The starting design is a 63-residue helical minibinder set against the group 2 truncated hemoglobin GlbO.

Target sequence: MSQMSVEELYEHLGEDQLQRLIAAFYSRVKSDDILRPMYPADDFSGAEYRLKEFLVYRLGGPQRYLEERGHPALRMRHAPFAIDQSARDRWIELMNQAMLEVDLPTEAAEILKSFFDQMATFLINRAG

Starting binder: FYAYADKMTIDELRKNFLEALEFHKKQEPKNAKIYEEGKKKIRKAKSKRELVKIVAEVYEQVQ

In silico complex, binder last:
């Protein structure tokens, strides 16, 4: 009970800091040779919004994601795309850089890093 | 994470779904029958809507 859970992070970080994190992440995705092709060329801001709303929901914030999109079904939503180890590692690399840029509190960054590591690994669907 | 498949052809989507199900079949031997039955349905599907429904059902069943 002395350690903050992932579901408590929203009330400690707030909407604005989460928005800044996701914006910093997507600014890096826009120029990444591995990740950029997996995102809609003409709706990049939509992809950014959906990731931010998913994170808000998972960290204990407003459940707008569920109201708009239903249950996450992450493997199904990612099944159309080839996600191997290199795509997973690049996603984590860019997200870690984004967390450093927005200067998250150390404890929150550690919890998010573990959460992202588990989620990104869960979504691998190719042997490389 | 939130890429769109709208621009994929039905054959591209089918191929990618078969590869994802085969990968998870190898990772989860106790669910292999569910994954293999899903692949059989994916091979026969005639529309993108049908493909998405099948893959959603597979991942729901293994959980």
């Amino acid at each position: 009970m002395s350690q903050m859970s992932v579901e408590e992070l929203y009330e400690h970080l707030g909407e604005d800091q989460l928005q800044r994190l996701i914006a910093a992440f997507y600014s890096r995705v826009k120029s990444d040779d591995i990740l950029r092709p997996m995102y809609p060329a003409d709706d990049f801001s939509g992809a950014e919004y959906r990731l931010k709303e998913f994170l808000v929901y998972r960290l204990g914030g407003p459940q707008r994601y569920l109201e708009e999109r239903g249950h996450p079904a992450l493997r199904m939503r990612h099944a159309p795309f080839a996600i191997d180890q290199s795509a997973r590692d690049r996603w984590i690399e860019l997200m870690n850089q984004a967390m450093l840029e927005v200067d998250l509190p150390t404890e929150a960054a550690e919890i998010l890093k573990s959460f992202f590591d588990q989620m990104a690994t869960f979504l691998i669907n190719r042997a490389g | 994470f939130y890429a769109y498949a709208d621009k994929m052809t039905i054959d591209e989507l089918r191929k990618n779904f078969l590869e994802a199900l085969e990968f998870h079949k190898k990772q989860e031997p106790k669910n292999a029958k569910i994954y293999e039955e899903g692949k059989k349905k994916i091979r026969k599907a005639k529309s993108k809507r049908e493909l998405v429904k099948i893959v959603a059902e597979v991942y729901e069943q293994v959980q």

The binder's N-terminal loop lies along the target, with F1 against target H78, Y4 against target P40, and A5 and M8 around target P80. Helix 1 runs across target A79 and P80 and the stretch from I124 to A127, while helix 3 covers target M76. Binder E28, in a loop, forms a salt bridge with target R75. Every structure and outcome here is computed rather than measured.

Each mutant is made from the template, meaning the best design so far, and compared with it. Swaps always name binder residues.

H24A removes a helix 1 histidine that rests against target R75 and N125 and hydrogen-bonds to the backbone of I124. Predicted affinity falls, and the starting design stays the template. The mutant cannot be placed reliably on the target, possibly because alanine offers neither the ring's surface nor its hydrogen bond.

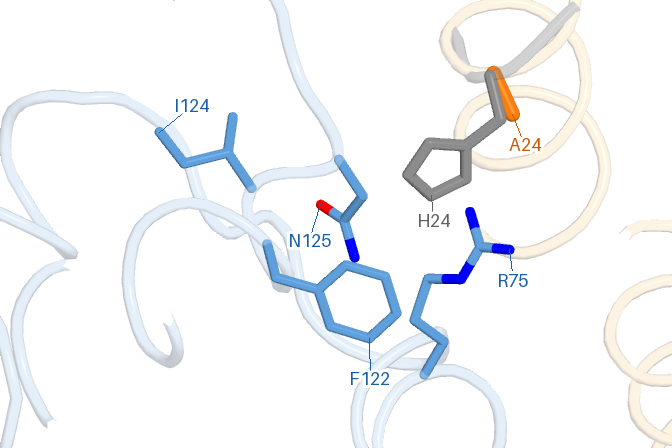
H24A is shown with the old side chain in gray, the new one in orange, and target R75, F122, I124 and N125 in blue. The close-ups each come from a single predicted structure, whose polar contacts are dashed; the text goes by what most predictions agree on, which may be fewer bonds.

K7Y replaces a loop lysine that has no steady contact with the target. Predicted binding is stronger, and this mutant becomes the template. Y7 lies against target P40, which binder Y4 gives up. Binder F1 also gains contact with target L35 and I83 and a backbone hydrogen bond to Y26. Aromatic rings stack well on proline, and this pairing may help seat the whole loop.

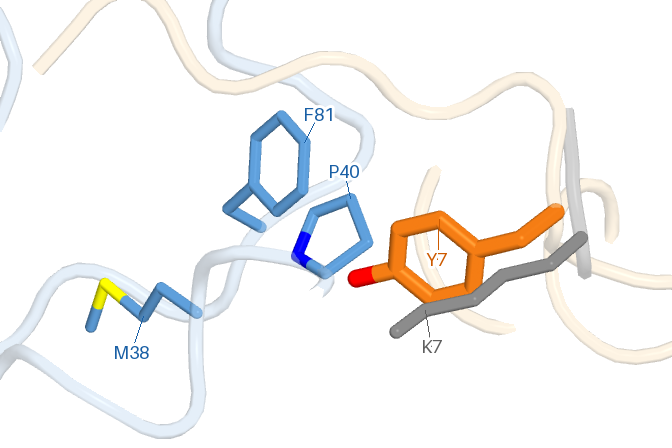
K7Y is shown with target M38, P40 and F81.

Y2F+H24A pairs the same histidine removal with the loss of a hydroxyl in the loop. In the template, Y2 touches target R50, Y65 and L74 and makes backbone hydrogen bonds to R50 and H78. Predicted affinity is about the same, so neither swap is kept. F2 retains those contacts and adds packing against target L51, F54 and H78, while A24 only grazes target R75. A better hydrophobic fit may offset the missing histidine, although H24A alone was tried on a different template.

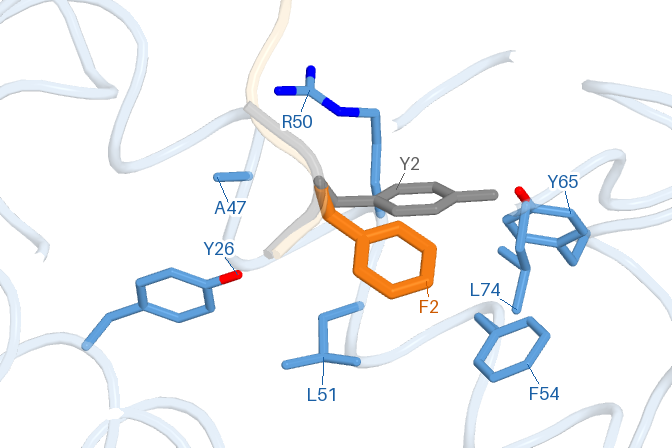
Y2F is shown among target R50, L51, F54, Y65 and L74.

A5W+V52L enlarges a loop alanine that sits on target P80 and F81, along with a helix 3 valine that just brushes target M76. Predicted binding is much weaker, and the template stands. No dependable arrangement of the complex emerges. Tryptophan may be too bulky for the alanine's place, but its effect cannot be separated from the leucine's.

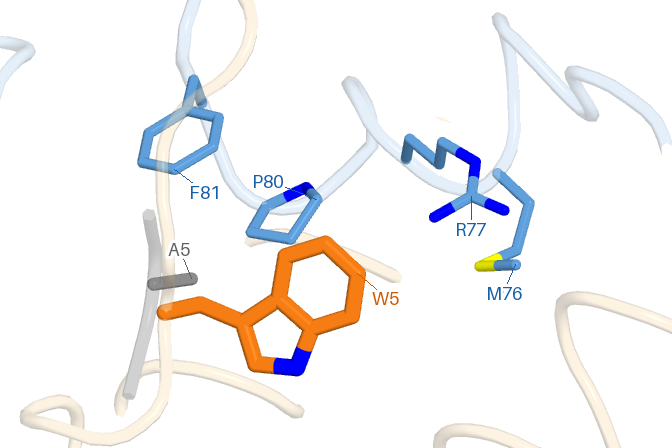
A5W is shown with target M76, R77, P80 and F81.

M8K+F23D puts charges at two hydrophobic positions. M8 in the loop touches target P80 and F81, and F23 in helix 1 spans target I124 through A127. Predicted affinity falls sharply, and both swaps are dropped. The binder's placement becomes uncertain. Either swap could be responsible, since each gives up nonpolar packing for a charge that is costly to take out of water.

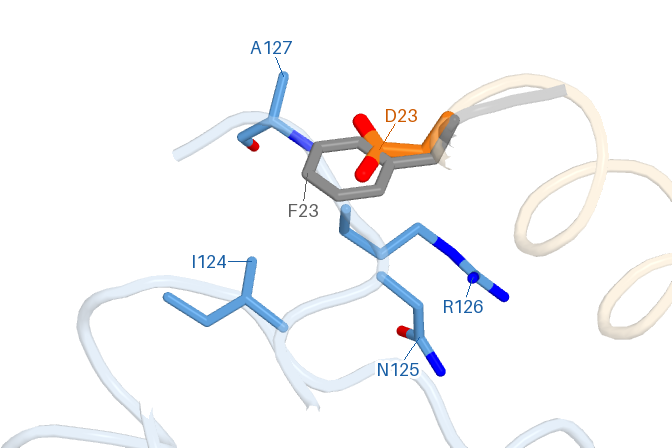
F23D is shown beside target I124, N125, R126 and A127.

A3Q changes a loop alanine that nestles against target Y39 and F81. The result is weaker predicted binding, so A3 stays. The glutamine only skims target R77 and H78, and binder F1 loses its hydrogen bond to target Y26 and its contact with L35 and A87. A polar amide probably suits this aromatic patch poorly, causing the loop to shift.

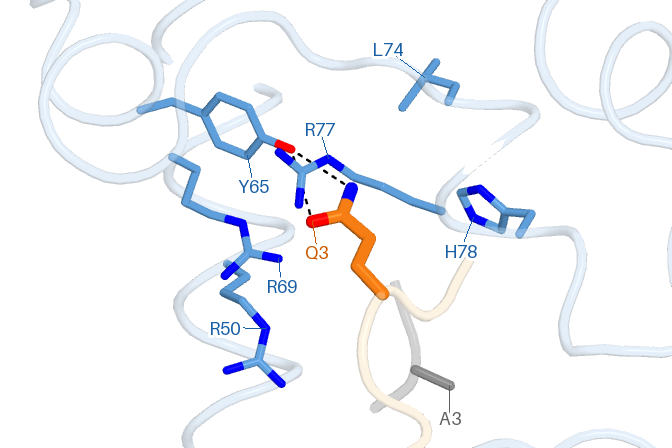
A3Q is shown with the old binder laid onto the new pose, near target R50, Y65, R77 and H78.

A20I places a larger, branched side chain where helix 1 meets target A79 and N125. Predicted affinity falls steeply, and the swap is discarded. There is no trustworthy pose to inspect, but the likely problem is crowding. An interface alanine often marks a spot where the two chains come too close to admit anything larger.

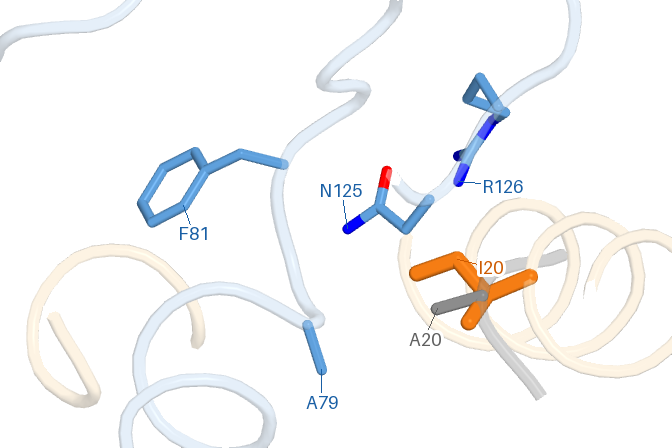
A20I is shown with target A79, F81, N125 and R126.

A3V+E28Y alters both the alanine on target Y39 and F81 and the glutamate paired with target R75. Predicted binding is weaker, leaving the template as it is. V3 keeps the alanine's partners and adds target P40, though binder F1 loses target A87. Y28 lies against target R75 and hydrogen-bonds to it. Losing the charge pair may outweigh these gains, or the branched valine may fit the loop awkwardly.

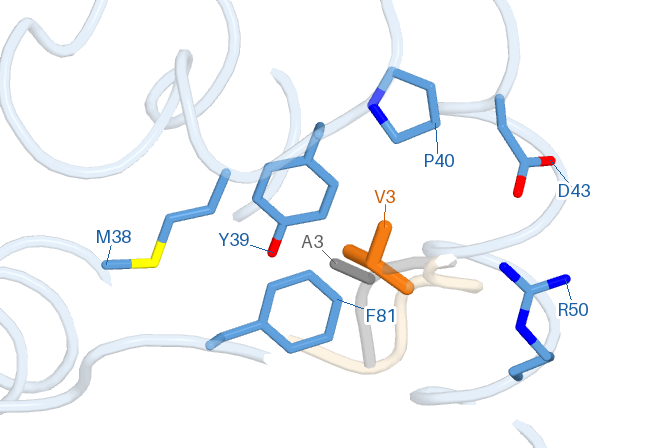
A3V is shown with target M38, Y39, P40 and F81.

Y7L+H24M exchanges two rings for nonaromatic chains: the tyrosine on target P40, and the histidine that engages target R75, I124 and N125. A large fall in predicted affinity follows, and neither swap is kept. The complex has no well-defined pose. Leucine lacks a flat face for the proline, and methionine's side chain cannot donate the histidine's hydrogen bond, so both may contribute.

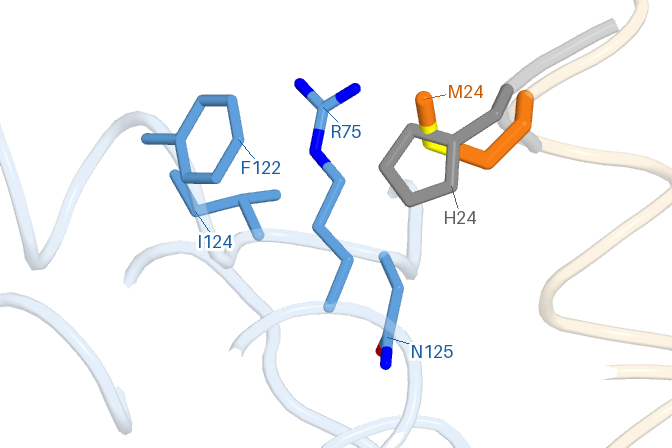
H24M is shown with target R75, F122, I124 and N125.

F1D+Y4F changes two loop residues. F1 sits among target L35, H78, I83, A87 and W91, with backbone hydrogen bonds to Y26 and Y39. Binder Y4 touches target D43 and makes a backbone hydrogen bond to it. Predicted affinity hardly moves, and the template is retained. The contacts change considerably, however: D1 forms salt bridges with target R69 and R77, F4 moves to target F81, and binder Y2 lets go of target R50 and Y65. The loop seems to find another arrangement in which charge pairing makes up for lost packing.

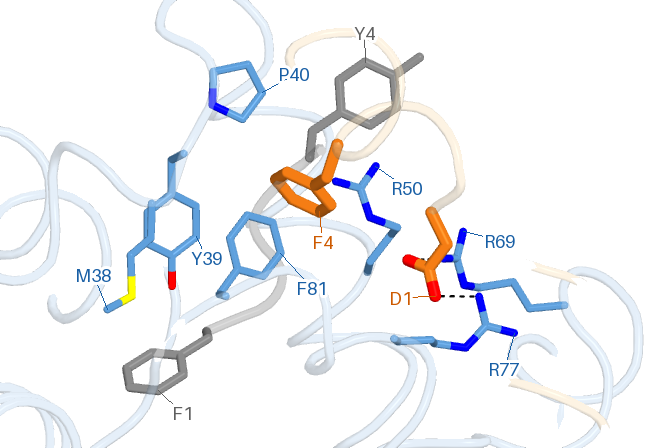
F1D+Y4F is shown with the old binder laid onto the new pose, near target Y39, R50, R69, R77 and F81.

A3M+H24E lengthens the side chain facing target Y39 and F81 and puts an acid in place of the histidine bonded to target I124. Predicted binding is far weaker, and the pair is dropped. M3 keeps the alanine's contacts and reaches target M38. E24 forms a salt bridge with target R75, but binder E28 loses its own. The new glutamate may simply take over its neighbor's partner while sacrificing the histidine's hydrogen bond, though this mutant cannot rule out a cost from M3.

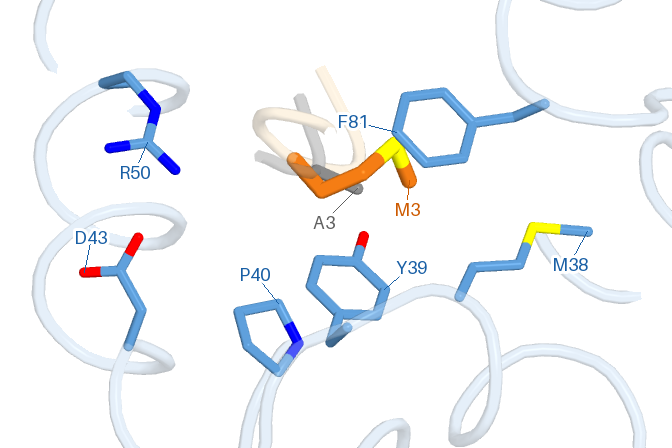
A3M is shown with target M38, Y39, P40 and F81.

F23Y+V55P adds a hydroxyl to the ring covering target I124 through A127 and replaces a helix 3 valine that touches target M76. Predicted affinity falls, so the template holds. Y23 keeps the same partners, whereas P55 makes only glancing contact with target M76 and A79. Binder Y2 also loses target L74, and A20 loses target A79. Proline is the likelier cause, because it lacks the backbone NH that a helix needs for regular hydrogen bonding.

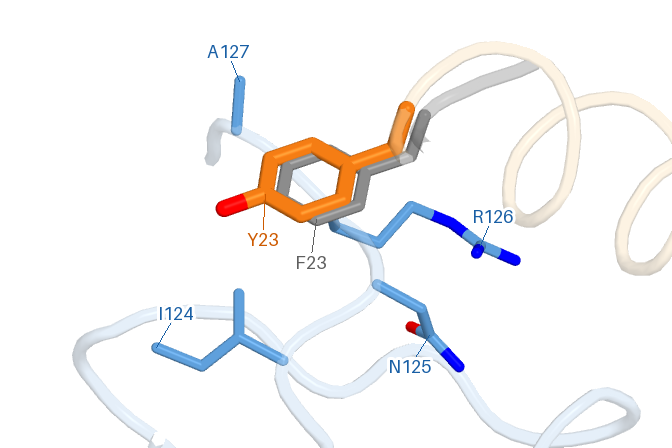
F23Y is shown beside target I124, N125, R126 and A127.

Y2F+Y4S replaces the loop tyrosine lying against target R50, Y65 and L74, and the one lying against target D43. Predicted affinity rises sharply, and both swaps join K7Y in the new template. F2 keeps its backbone hydrogen bonds and again reaches target L51 and F54. S4 no longer packs against target D43 but preserves the backbone hydrogen bond. Removing the hydroxyl probably lets the ring at position 2 settle into a nonpolar pocket, while serine may relieve crowding in the loop. Neither swap is tested alone, so their shares are unknown.

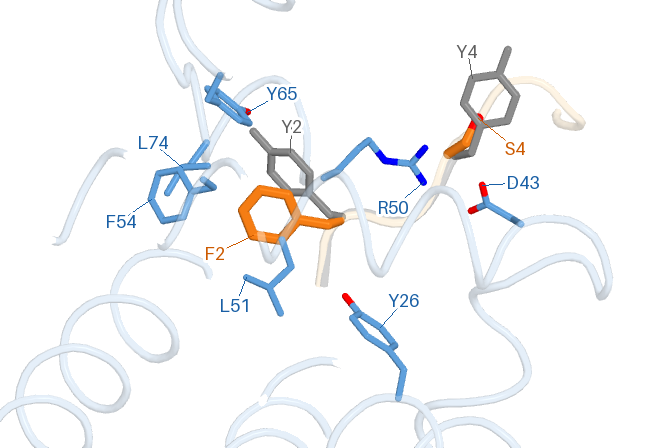
Y2F+Y4S is shown with target D43, R50, L51, F54, Y65 and L74.

F1S+Y7K removes the phenylalanine now surrounded by target L35, M38, H78, I83, A87 and W91, and returns the tyrosine on target P40 to lysine. Predicted binding becomes much weaker, and both aromatic residues stay. K7 finds a salt bridge with target D42, but S1 makes only faint contacts, and binder F2 loses target R50 and L51. Serine can neither fill the hydrophobic site nor form the salt bridges seen with aspartate, which may combine with the loss of Y7 to loosen the loop.

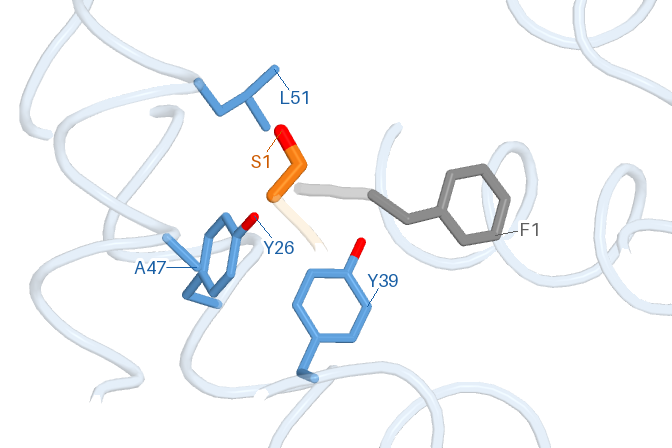
F1S is shown with the old binder laid onto the new pose, near target Y26, Y39, A47 and L51.

A5L+F23Q enlarges the alanine on target P80 and F81 and puts an amide in place of the ring over target I124 through A127. Predicted affinity falls a long way, and the template is unchanged. The mutant has no reliable placement. The result fits a need for a small residue at position 5, an aromatic one at position 23, or both, since neither position is varied alone.

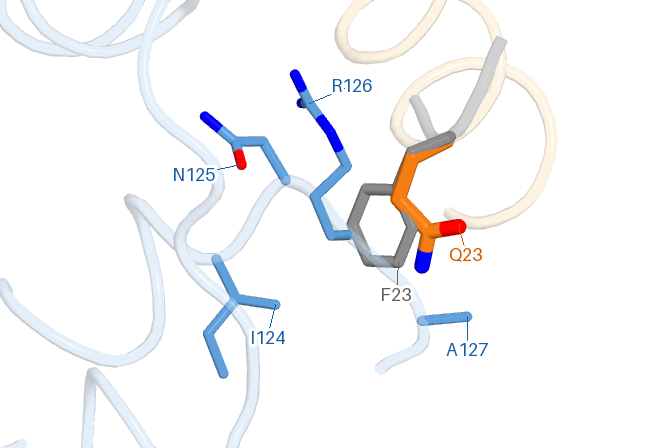
F23Q is shown beside target I124, N125, R126 and A127.

A3M+V55T revisits the alanine on target Y39 and F81, this time alongside a similarly shaped but more polar replacement for the valine on target M76. Predicted binding is stronger, and the mutant becomes the template. M3 again extends to target M38, which binder F1 gives up. T55 stays on target M76, joined by binder V52, while A20 loses target N125 and H24 loses target R75. Flexible, nonpolar methionine plausibly suits the aromatic patch, though threonine may also help. This points to H24E as the main liability in A3M+H24E, with the caveat that the templates differ.

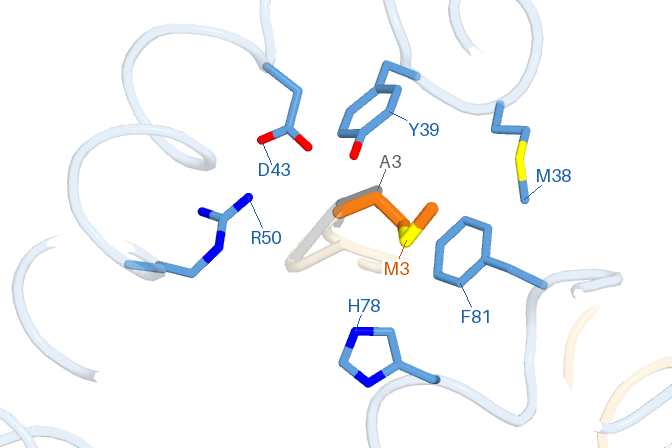
A3M is shown among target M38, Y39, H78 and F81.

A20E+A56L enlarges two alanines, one in helix 1 against target A79 and one in helix 3 against target M76. Predicted affinity falls greatly, and neither swap is carried forward. Both new residues keep those partners, and E20 adds a hydrogen bond to target N125. However, binder H24 loses its hold on target I124 and N125, even as it regains R75, and binder F23 loses target A127. As suspected for A20I, extra bulk may push helix 1 out of position, although L56 could share the blame.

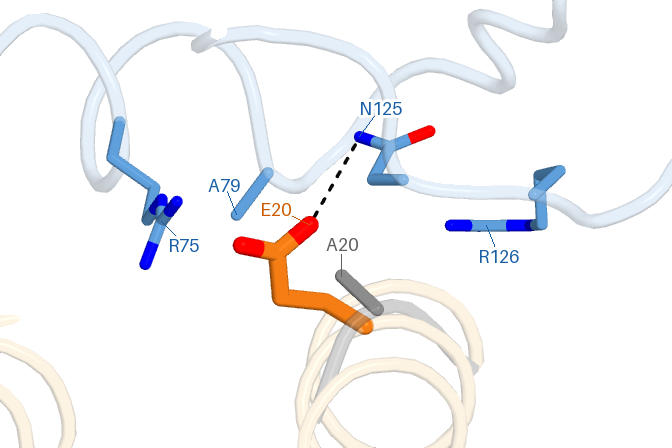
A20E is shown with target R75, A79, N125 and R126.

The best design overall carries Y2F+A3M+Y4S+K7Y+V55T. Its predicted binding is far stronger than that of the starting design, and its interface is modelled with confidence.

Final binder: FFMSADYMTIDELRKNFLEALEFHKKQEPKNAKIYEEGKKKIRKAKSKRELVKITAEVYEQVQ

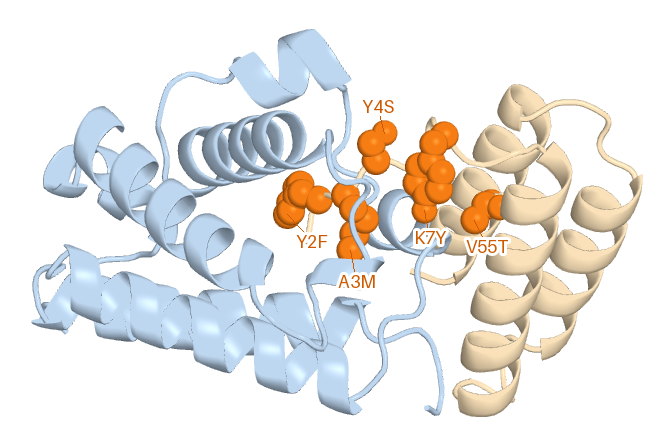
The whole final complex is shown with the target in pale blue, the binder in pale orange, and the side chains that differ from the start as orange spheres.

Against GlbO, the predictions favor an N-terminal loop anchored by hydrophobic side chains and backbone hydrogen bonds. Binder F1 occupies the site lined by target L35, I83, A87 and W91, although a mutant with aspartate there fares about as well as its template through different contacts. Binder F2 fits against target L51, F54, L74 and M119, M3 covers target M38, Y39 and F81, and Y7 lies on target P40. A small serine suffices at position 4, where the link to target D43 is a backbone hydrogen bond.

Beyond these anchors, the predictions favor alanine at binder positions 5 and 20, a nonpolar side chain at 8, and an aromatic ring at 23. They also favor keeping H24 bonded to the backbone of target I124, E28 paired with target R75, and an unbroken helix 3 over target M76. Single swaps argue against glutamine at binder position 3, bulk at 20 and removal of the histidine at 24. Paired swaps suggest, less firmly, avoiding serine at 1, large side chains at 5, a charge at 8, loss of the ring at 7 or 23, and proline in helix 3.